# Sequence variants of a minibinder against bacterial thioredoxin

The surface this minibinder covers on bacterial thioredoxin runs from the loop at the redox active site, across neighboring loops, to the side of a helix. The binder has 80 residues and meets this patch with its second helix.

Target sequence: MASPNVIEFSETNFSQEVASGTLVVADFWAPWCGPCRQLSPVIDKIADQYAGKVKVGKVNVDENMELATKYDVATIPRIMLFKGNDQPIFLHVGTIDPTSLTKVIDQNI

Starting binder: SHNVMAEIAYEFALYFYKKKKYKAEKKKAQARLKALEESGSDDEAAKEQAREDIGKYKYLLRMAYKRLKRNVLKALARLA

Co-folded model of the target and the binder:
């Protein structure tokens, strides 16, 4: 079951969330993407681990084409971190293990 | 002044190149899936890969158009 701590990011809320000052972890994905589905448990785990400390969420690129175009998301899955503005401070293409993602998060809290 | 019209021409050339390429790749993936299904193949990994490729190239076609629109509008705004 998907974690209740995972935020559904969309074009209506993304700007507010990344501007909030809290570190944001955004997973860009699509239903047709097999590796994206494999990454989902990692995102759930991270969202639970950092609940109340870091905003962790997903952007469905099929439903949010303007966001996907803005950040030039041609390949997925893609992880981006944001803190305080709409320019990412970290970018990773492909799947990532929880330990590697945790290290990056801890370095930017 | 920067060469805005050359930028616009480039964006259209890139779009038509991508459109042709991604449509061809999508058709190839559709044909692969059809062939696997019609042959009664039990290679489910190959079928899944074909479905993923179809979704990917549909997405890339949509994105190529959005990029064209965004970048042409940005370039035109710099003429003002």
């Amino acid at each position: 079951m998907a974690s209740p701590n995972v935020i559904e990011f969309s074009e209506t809320n993304f700007s507010q969330e990344v501007a909030s000052g809290t570190l944001v972890v955004a997973d860009f994905w699509a239903p047709w993407c097999g590796p994206c589905r494999q990454l989902s448990p990692v995102i759930d785990k991270i969202a639970d681990q950092y609940a109340g400390k870091v905003k962790v969420g997903k952007v469905n690129v099929d439903e949010n084409m303007e966001l996907a175009t803005k950040y030039d998301v041609a390949t997925i899955p893609r992880i981006m971190l944001f803190k305080g503005n709409d320019q990412p401070i970290f970018l990773h293409v492909g799947t990532i293990d929880p330990t590697s993602l945790t290290k990056v998060i801890d370095q930017n809290i | 002044s920067h060469n805005v019209m050359a930028e616009i021409a480039y964006e259209f050339a890139l779009y038509f190149y991508k459109k042709k390429k991604y449509k061809a790749e999508k058709k190839k993936a559709q044909a692969r899936l059809k062939a696997l299904e019609e042959s009664g193949s039990d290679d489910e990994a190959a079928k899944e890969q074909a479905r993923e490729d179809i979704g990917k190239y549909k997405y890339l076609l949509r994105m190529a158009y959005k990029r064209l629109k965004r970048n042409v509008l940005k370039a035109l705004a710099r003429l003002a």

All structures here are computed models, and the binding effects estimated from them have not been tested in the lab. Substitutions always refer to the binder, and each variant is built from and compared with the incumbent, the best design so far.

1. What does Y59R+M63Y do? Binder Tyr59 lies against target Trp32, Val61, Met65 and Ala68 and hydrogen-bonds to the Val73 backbone, while binder Met63 touches target Asp72 and Val73. Prediction: The variant comes out far behind, with no reliable placement on the target. A charge in nonpolar surroundings or a bulky ring at 63 could each be responsible.

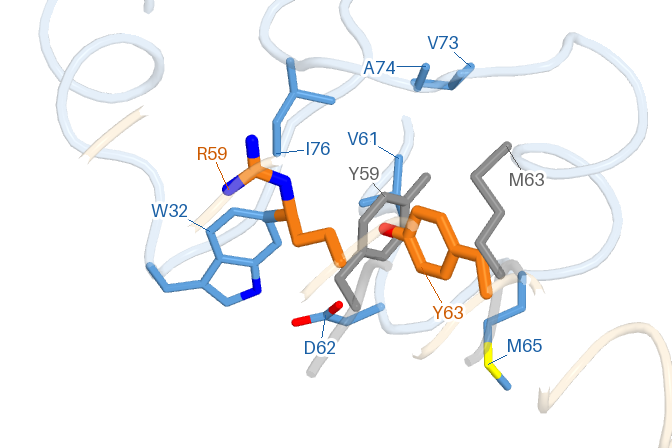
Y59R+M63Y, with old side chains in gray, new ones in orange and target residues, including Trp32, Met65 and Val73, in blue. In every panel, a dashed line is a polar contact in that particular model; a bond that most other predictions lack is treated as absent in the text.

2. How does G55L+Y59Q fare? Binder Gly55 only grazes target Trp32, which the Tyr59 ring also contacts. Prediction: This is expected to be a much weaker binder, and its bound position is uncertain. Crowding at 55 and loss of the ring are both plausible causes.

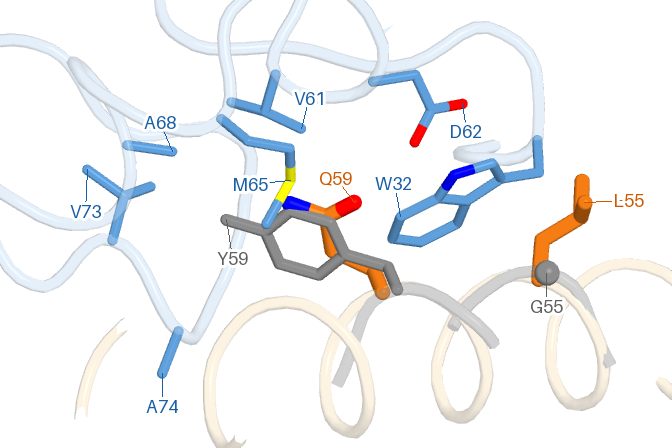
G55L+Y59Q superimposed on the incumbent's pose, near target Trp32, Val61 and Met65.

3. What about the charge reversal R67E? Binder Arg67 makes marginal contact with target Thr69. Prediction: Modeled binding is about the same, and the starting design stays. The glutamate sits near the similarly charged target Asp72, but this position seems too peripheral for that to matter.

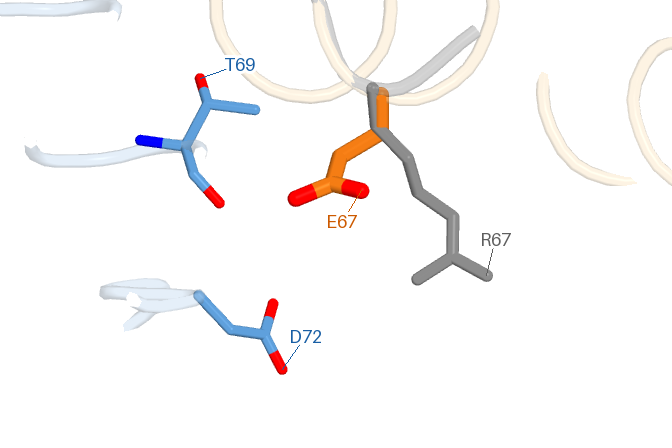
R67E beside target Thr69 and Asp72.

4. What follows from K56R+M63L? Binder Lys56 rests on target Trp32, and Met63 on target Asp72 and Val73. Prediction: The pair is predicted to boost binding and becomes the incumbent. Arg56 keeps the Trp32 contact, while Leu63 nestles among target Met65, Ala68, Thr69 and Ala74. Leucine's fit in this largely nonpolar spot is the likelier cause, though neither substitution is tested alone.

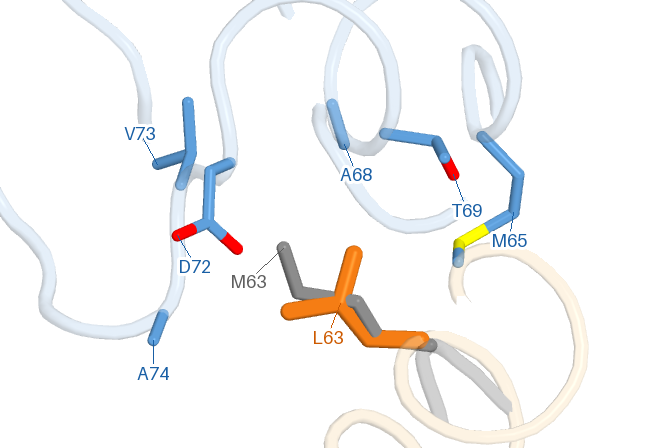
M63L among target Met65, Ala68, Thr69, Asp72, Val73 and Ala74.

5. Does R56E shift the balance? Binder Arg56 leans on target Trp32. Prediction: Expected binding is essentially unchanged, so Arg56 is kept. Glu56 also lies against Trp32, while binder Glu52 trades contact with target Cys33 for a salt bridge to target Arg37. The carbon stem at 56 probably matters more than the charge.

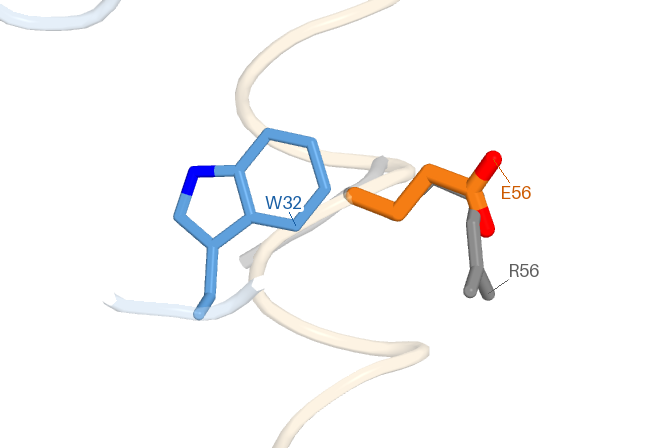
R56E next to target Trp32.

6. What happens with L63Q? Binder Leu63 contacts target Met65, Ala68, Thr69 and Ala74. Prediction: The variant is predicted to bind far worse. Glutamine hydrogen-bonds to the backbone of target Val73 but gives up leucine's packing, apparently a poor exchange.

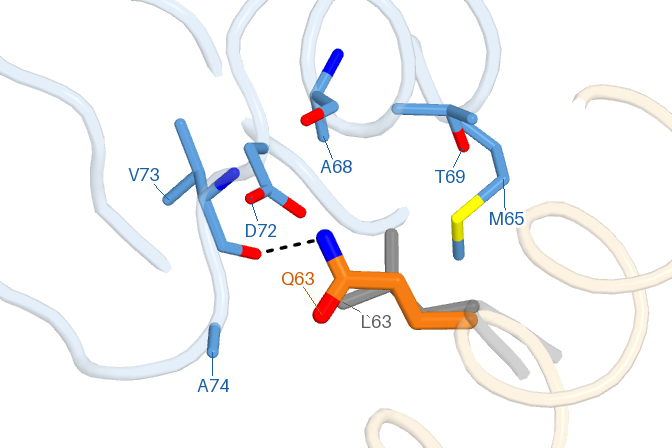
L63Q with target Met65, Ala68, Thr69, Val73 and Ala74.

7. How does K66H compare? Binder Lys66 lies along target Met65 and Thr69 and forms a salt bridge with target Glu66. Prediction: This is expected to be a stronger binder, and it takes over as incumbent. His66 retains the Met65 and Thr69 contacts without the salt bridge. A compact ring may settle there more readily than flexible lysine, but the contacts alone do not explain the gain.

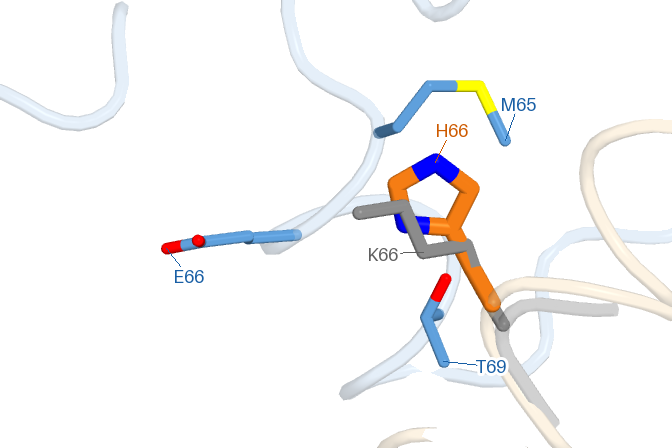
K66H near target Met65, Glu66 and Thr69.

8. What is the effect of G55Q+H66Y? Binder Gly55 skims target Trp32, and His66 rests on target Met65 and Thr69. Prediction: The pair is predicted to diminish binding sharply, and no dependable bound arrangement emerges. Both substitutions add bulk, so either might crowd the interface.

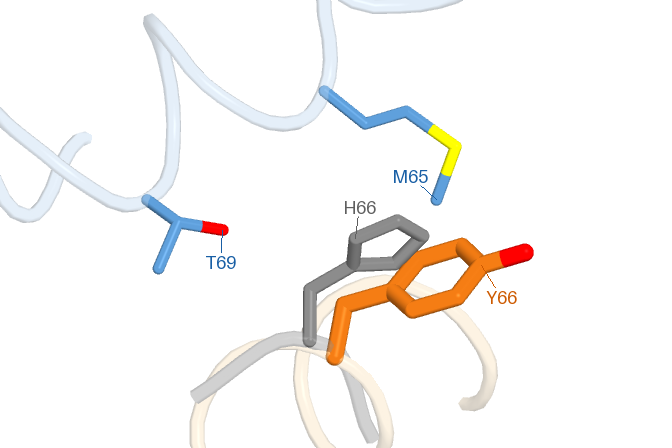
H66Y beside target Met65 and Thr69.

9. Where does Y59E+R70Q land? Binder Tyr59 spans the patch from target Trp32 to Ala68, and binder Arg70 touches target Thr69 and Lys70. Prediction: It falls far behind the incumbent, and the model cannot dock it convincingly. Burying a carboxylate in place of the ring is probably costly, although R70Q may contribute.

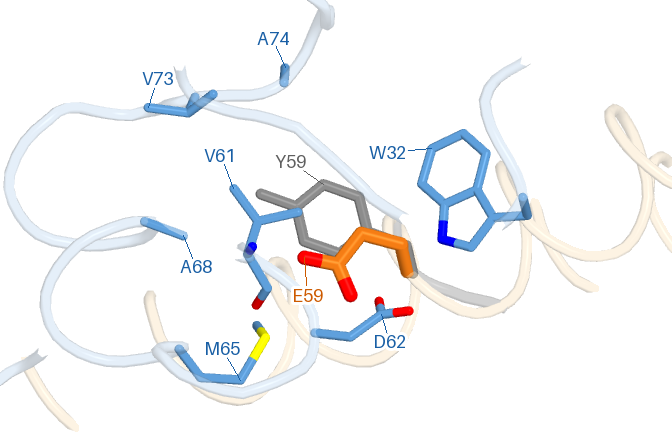
Y59E overlaid on the incumbent's pose, with target Trp32, Val61, Asp62 and Met65.

10. What does L63D change? Binder Leu63 sits between the target helix and target Ala74. Prediction: Much weaker binding is expected. Asp63 only brushes target Met65, Thr69 and Val73, and binder Tyr59 and Leu60 lose their respective contacts with target Ala68 and Ala74. A new salt bridge from binder Arg67 to target Asp72 seems unable to offset a short, charged side chain in a nonpolar spot.

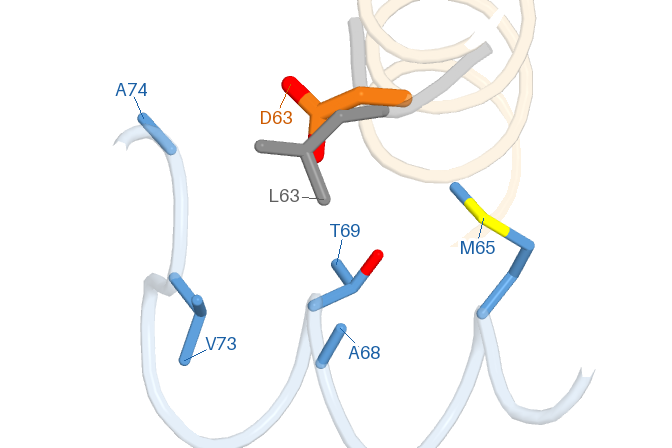
L63D among target Met65, Ala68, Thr69, Val73 and Ala74.

11. How about L63I+H66N? Binder Leu63 and His66 both touch target Met65 and Thr69, and the leucine also reaches Ala68 and Ala74. Prediction: This variant is predicted to bind far worse. Ile63 keeps only Met65 and Ala68, while Asn66 hydrogen-bonds to target Glu66 and Thr69. Binder Tyr59 shifts from target Ala68 to Ala74, and binder Arg70 leaves Thr69. Thinner packing along the target helix is a likely cause, with each substitution's share unknown.

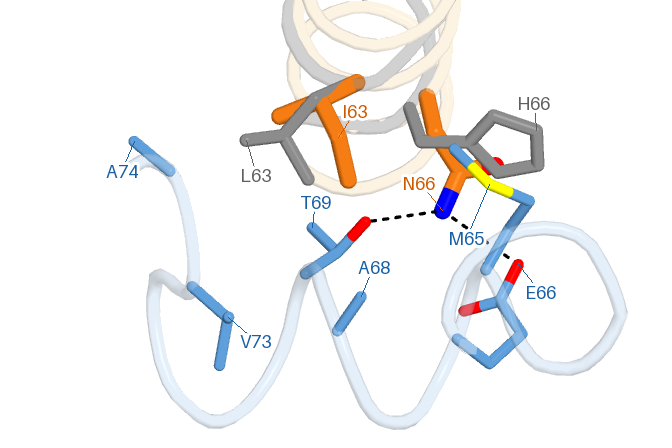
L63I+H66N facing target Met65, Glu66, Ala68 and Thr69.

12. What does G55Q do alone? Binder Gly55 lies just within reach of target Trp32. Prediction: It is predicted to diminish binding greatly. Gln55 now presses on Trp32, but binder Glu52 loses its packing with target Trp32 and Cys33 and replaces binder Glu48 in the salt bridge to target Arg37. Glycine probably leaves the room the helix needs to sit close.

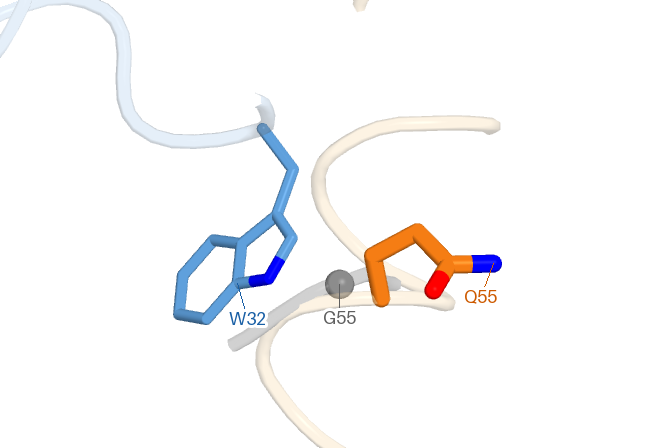
G55Q next to target Trp32.

13. And G55Q+L63M? Binder Gly55 borders target Trp32, while Leu63 contacts target Met65, Ala68, Thr69 and Ala74. Prediction: The combination comes out far behind, without a trustworthy model of the complex. G55Q could account for this by itself, so methionine's role is unclear.

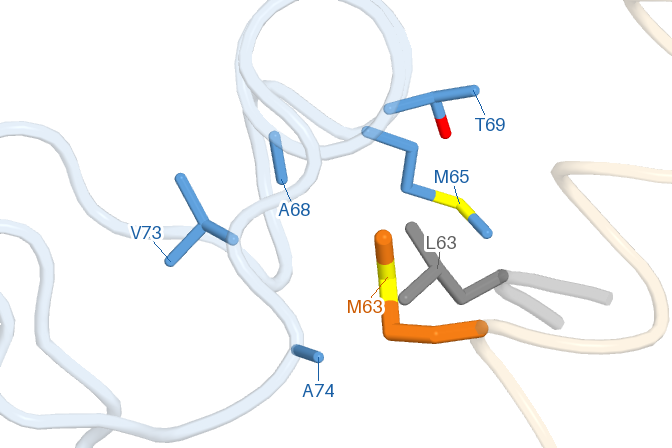
L63M with target Met65, Ala68, Thr69 and Ala74.

14. What comes of R56H+R70G? Binder Arg56 contacts target Trp32, and binder Arg70 lies over target Thr69 and Lys70. Prediction: The result is expected to be a weaker binder. His56 stays on Trp32 and adds a hydrogen bond to the target Ala74 backbone, but Gly70 makes no lasting contact. Binder Tyr59 loses target Ala68, while binder His66 moves against target Glu66 and swaps packing on Thr69 for a hydrogen bond. Since position 56 accepts glutamate, removing Arg70 is the likelier cause.

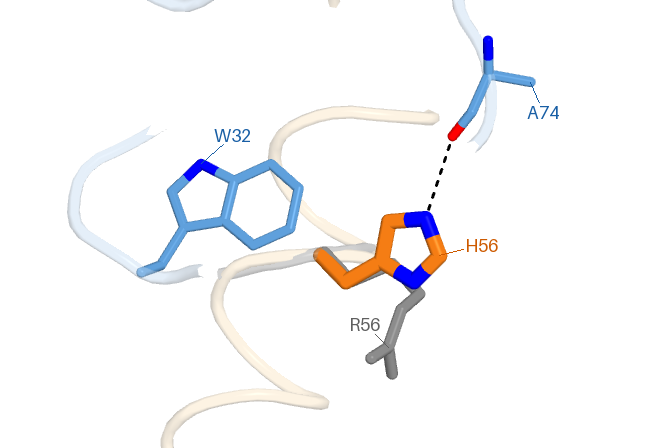
R56H near target Trp32 and Ala74.

15. How does Y59L perform? Binder Tyr59 combines nonpolar contacts with a hydrogen bond to the target Val73 backbone. Prediction: The variant is predicted to bind much worse. Leucine still touches target Trp32, Val61 and Met65 but loses Ala68 and the hydrogen bond, and binder Glu52 slips off Trp32. Nonpolar character alone appears insufficient here.

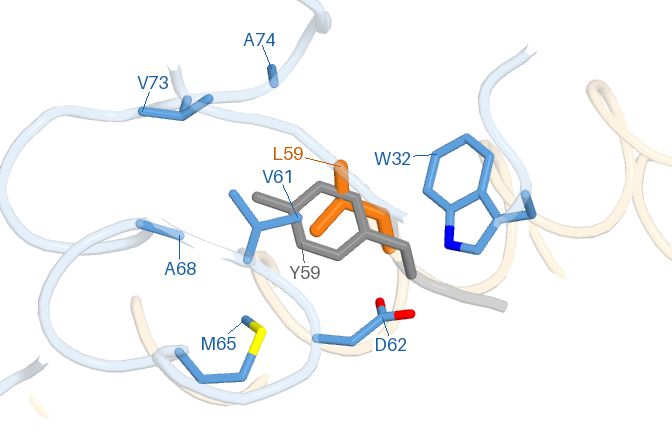
Y59L among target Trp32, Val61, Met65, Ala68 and Val73.

16. What does E52Y+Y59N bring? Binder Glu52 touches target Trp32 and Cys33 and hydrogen-bonds to the Gly34 backbone, while Tyr59 bridges Trp32 and the target helix. Prediction: The pair comes out far behind. Tyr52 contacts target Trp32, Cys33, Pro35 and Ile76 and hydrogen-bonds to the Ile76 backbone. Asn59 keeps Trp32 and bonds to the target Val73 and Ala74 backbones, but loses Val61, Met65 and Ala68. That lost packing probably outweighs the additions, though E52Y is untested alone.

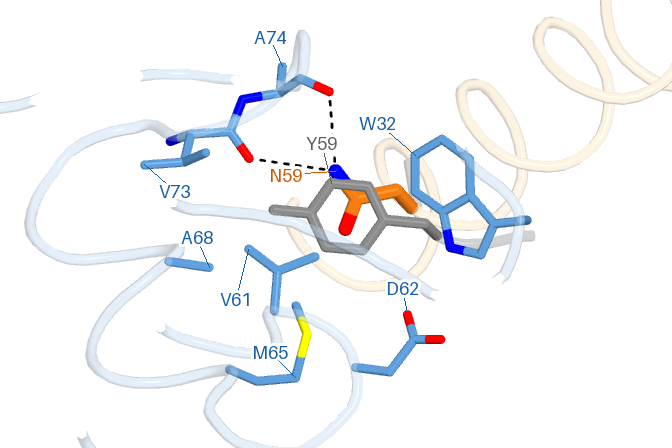
Y59N with target Trp32, Val61, Met65, Val73 and Ala74.

The best design overall carries K56R+M63L+K66H. It is predicted to bind far better than the start, and its interface is modeled with confidence.

Final binder: SHNVMAEIAYEFALYFYKKKKYKAEKKKAQARLKALEESGSDDEAAKEQAREDIGRYKYLLRLAYHRLKRNVLKALARLA

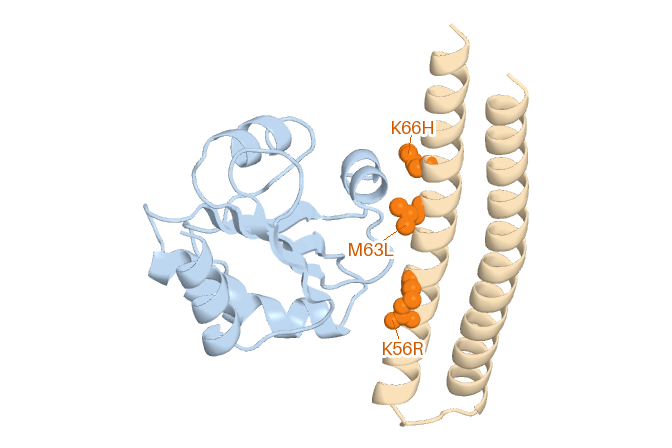
The final complex, with the target in pale blue, the binder in pale orange and the K56R+M63L+K66H side chains as orange spheres.

The predictions favor a helix anchored by Tyr59 and Leu63. Tyrosine supplies a ring for target Trp32, Val61, Met65 and Ala68, along with a hydrogen bond to the Val73 backbone. Leucine fills the adjoining spot beside target Thr69 and Ala74. Glycine at binder position 55 appears to leave room for Trp32, and histidine is preferred to lysine at 66, against target Met65 and Thr69.

Around this core, binder Glu48 and Arg62 pair with target Arg37 and Asp62, binder Glu52 meets the active site, and binder Leu60 and Arg70 add packing, though none is varied in isolation. Binder positions 56 and 67 tolerate either charge. The predictions argue against adding bulk at 55, replacing the tyrosine at 59, or putting polar or charged side chains at 63, even when a new hydrogen bond or salt bridge comes in return.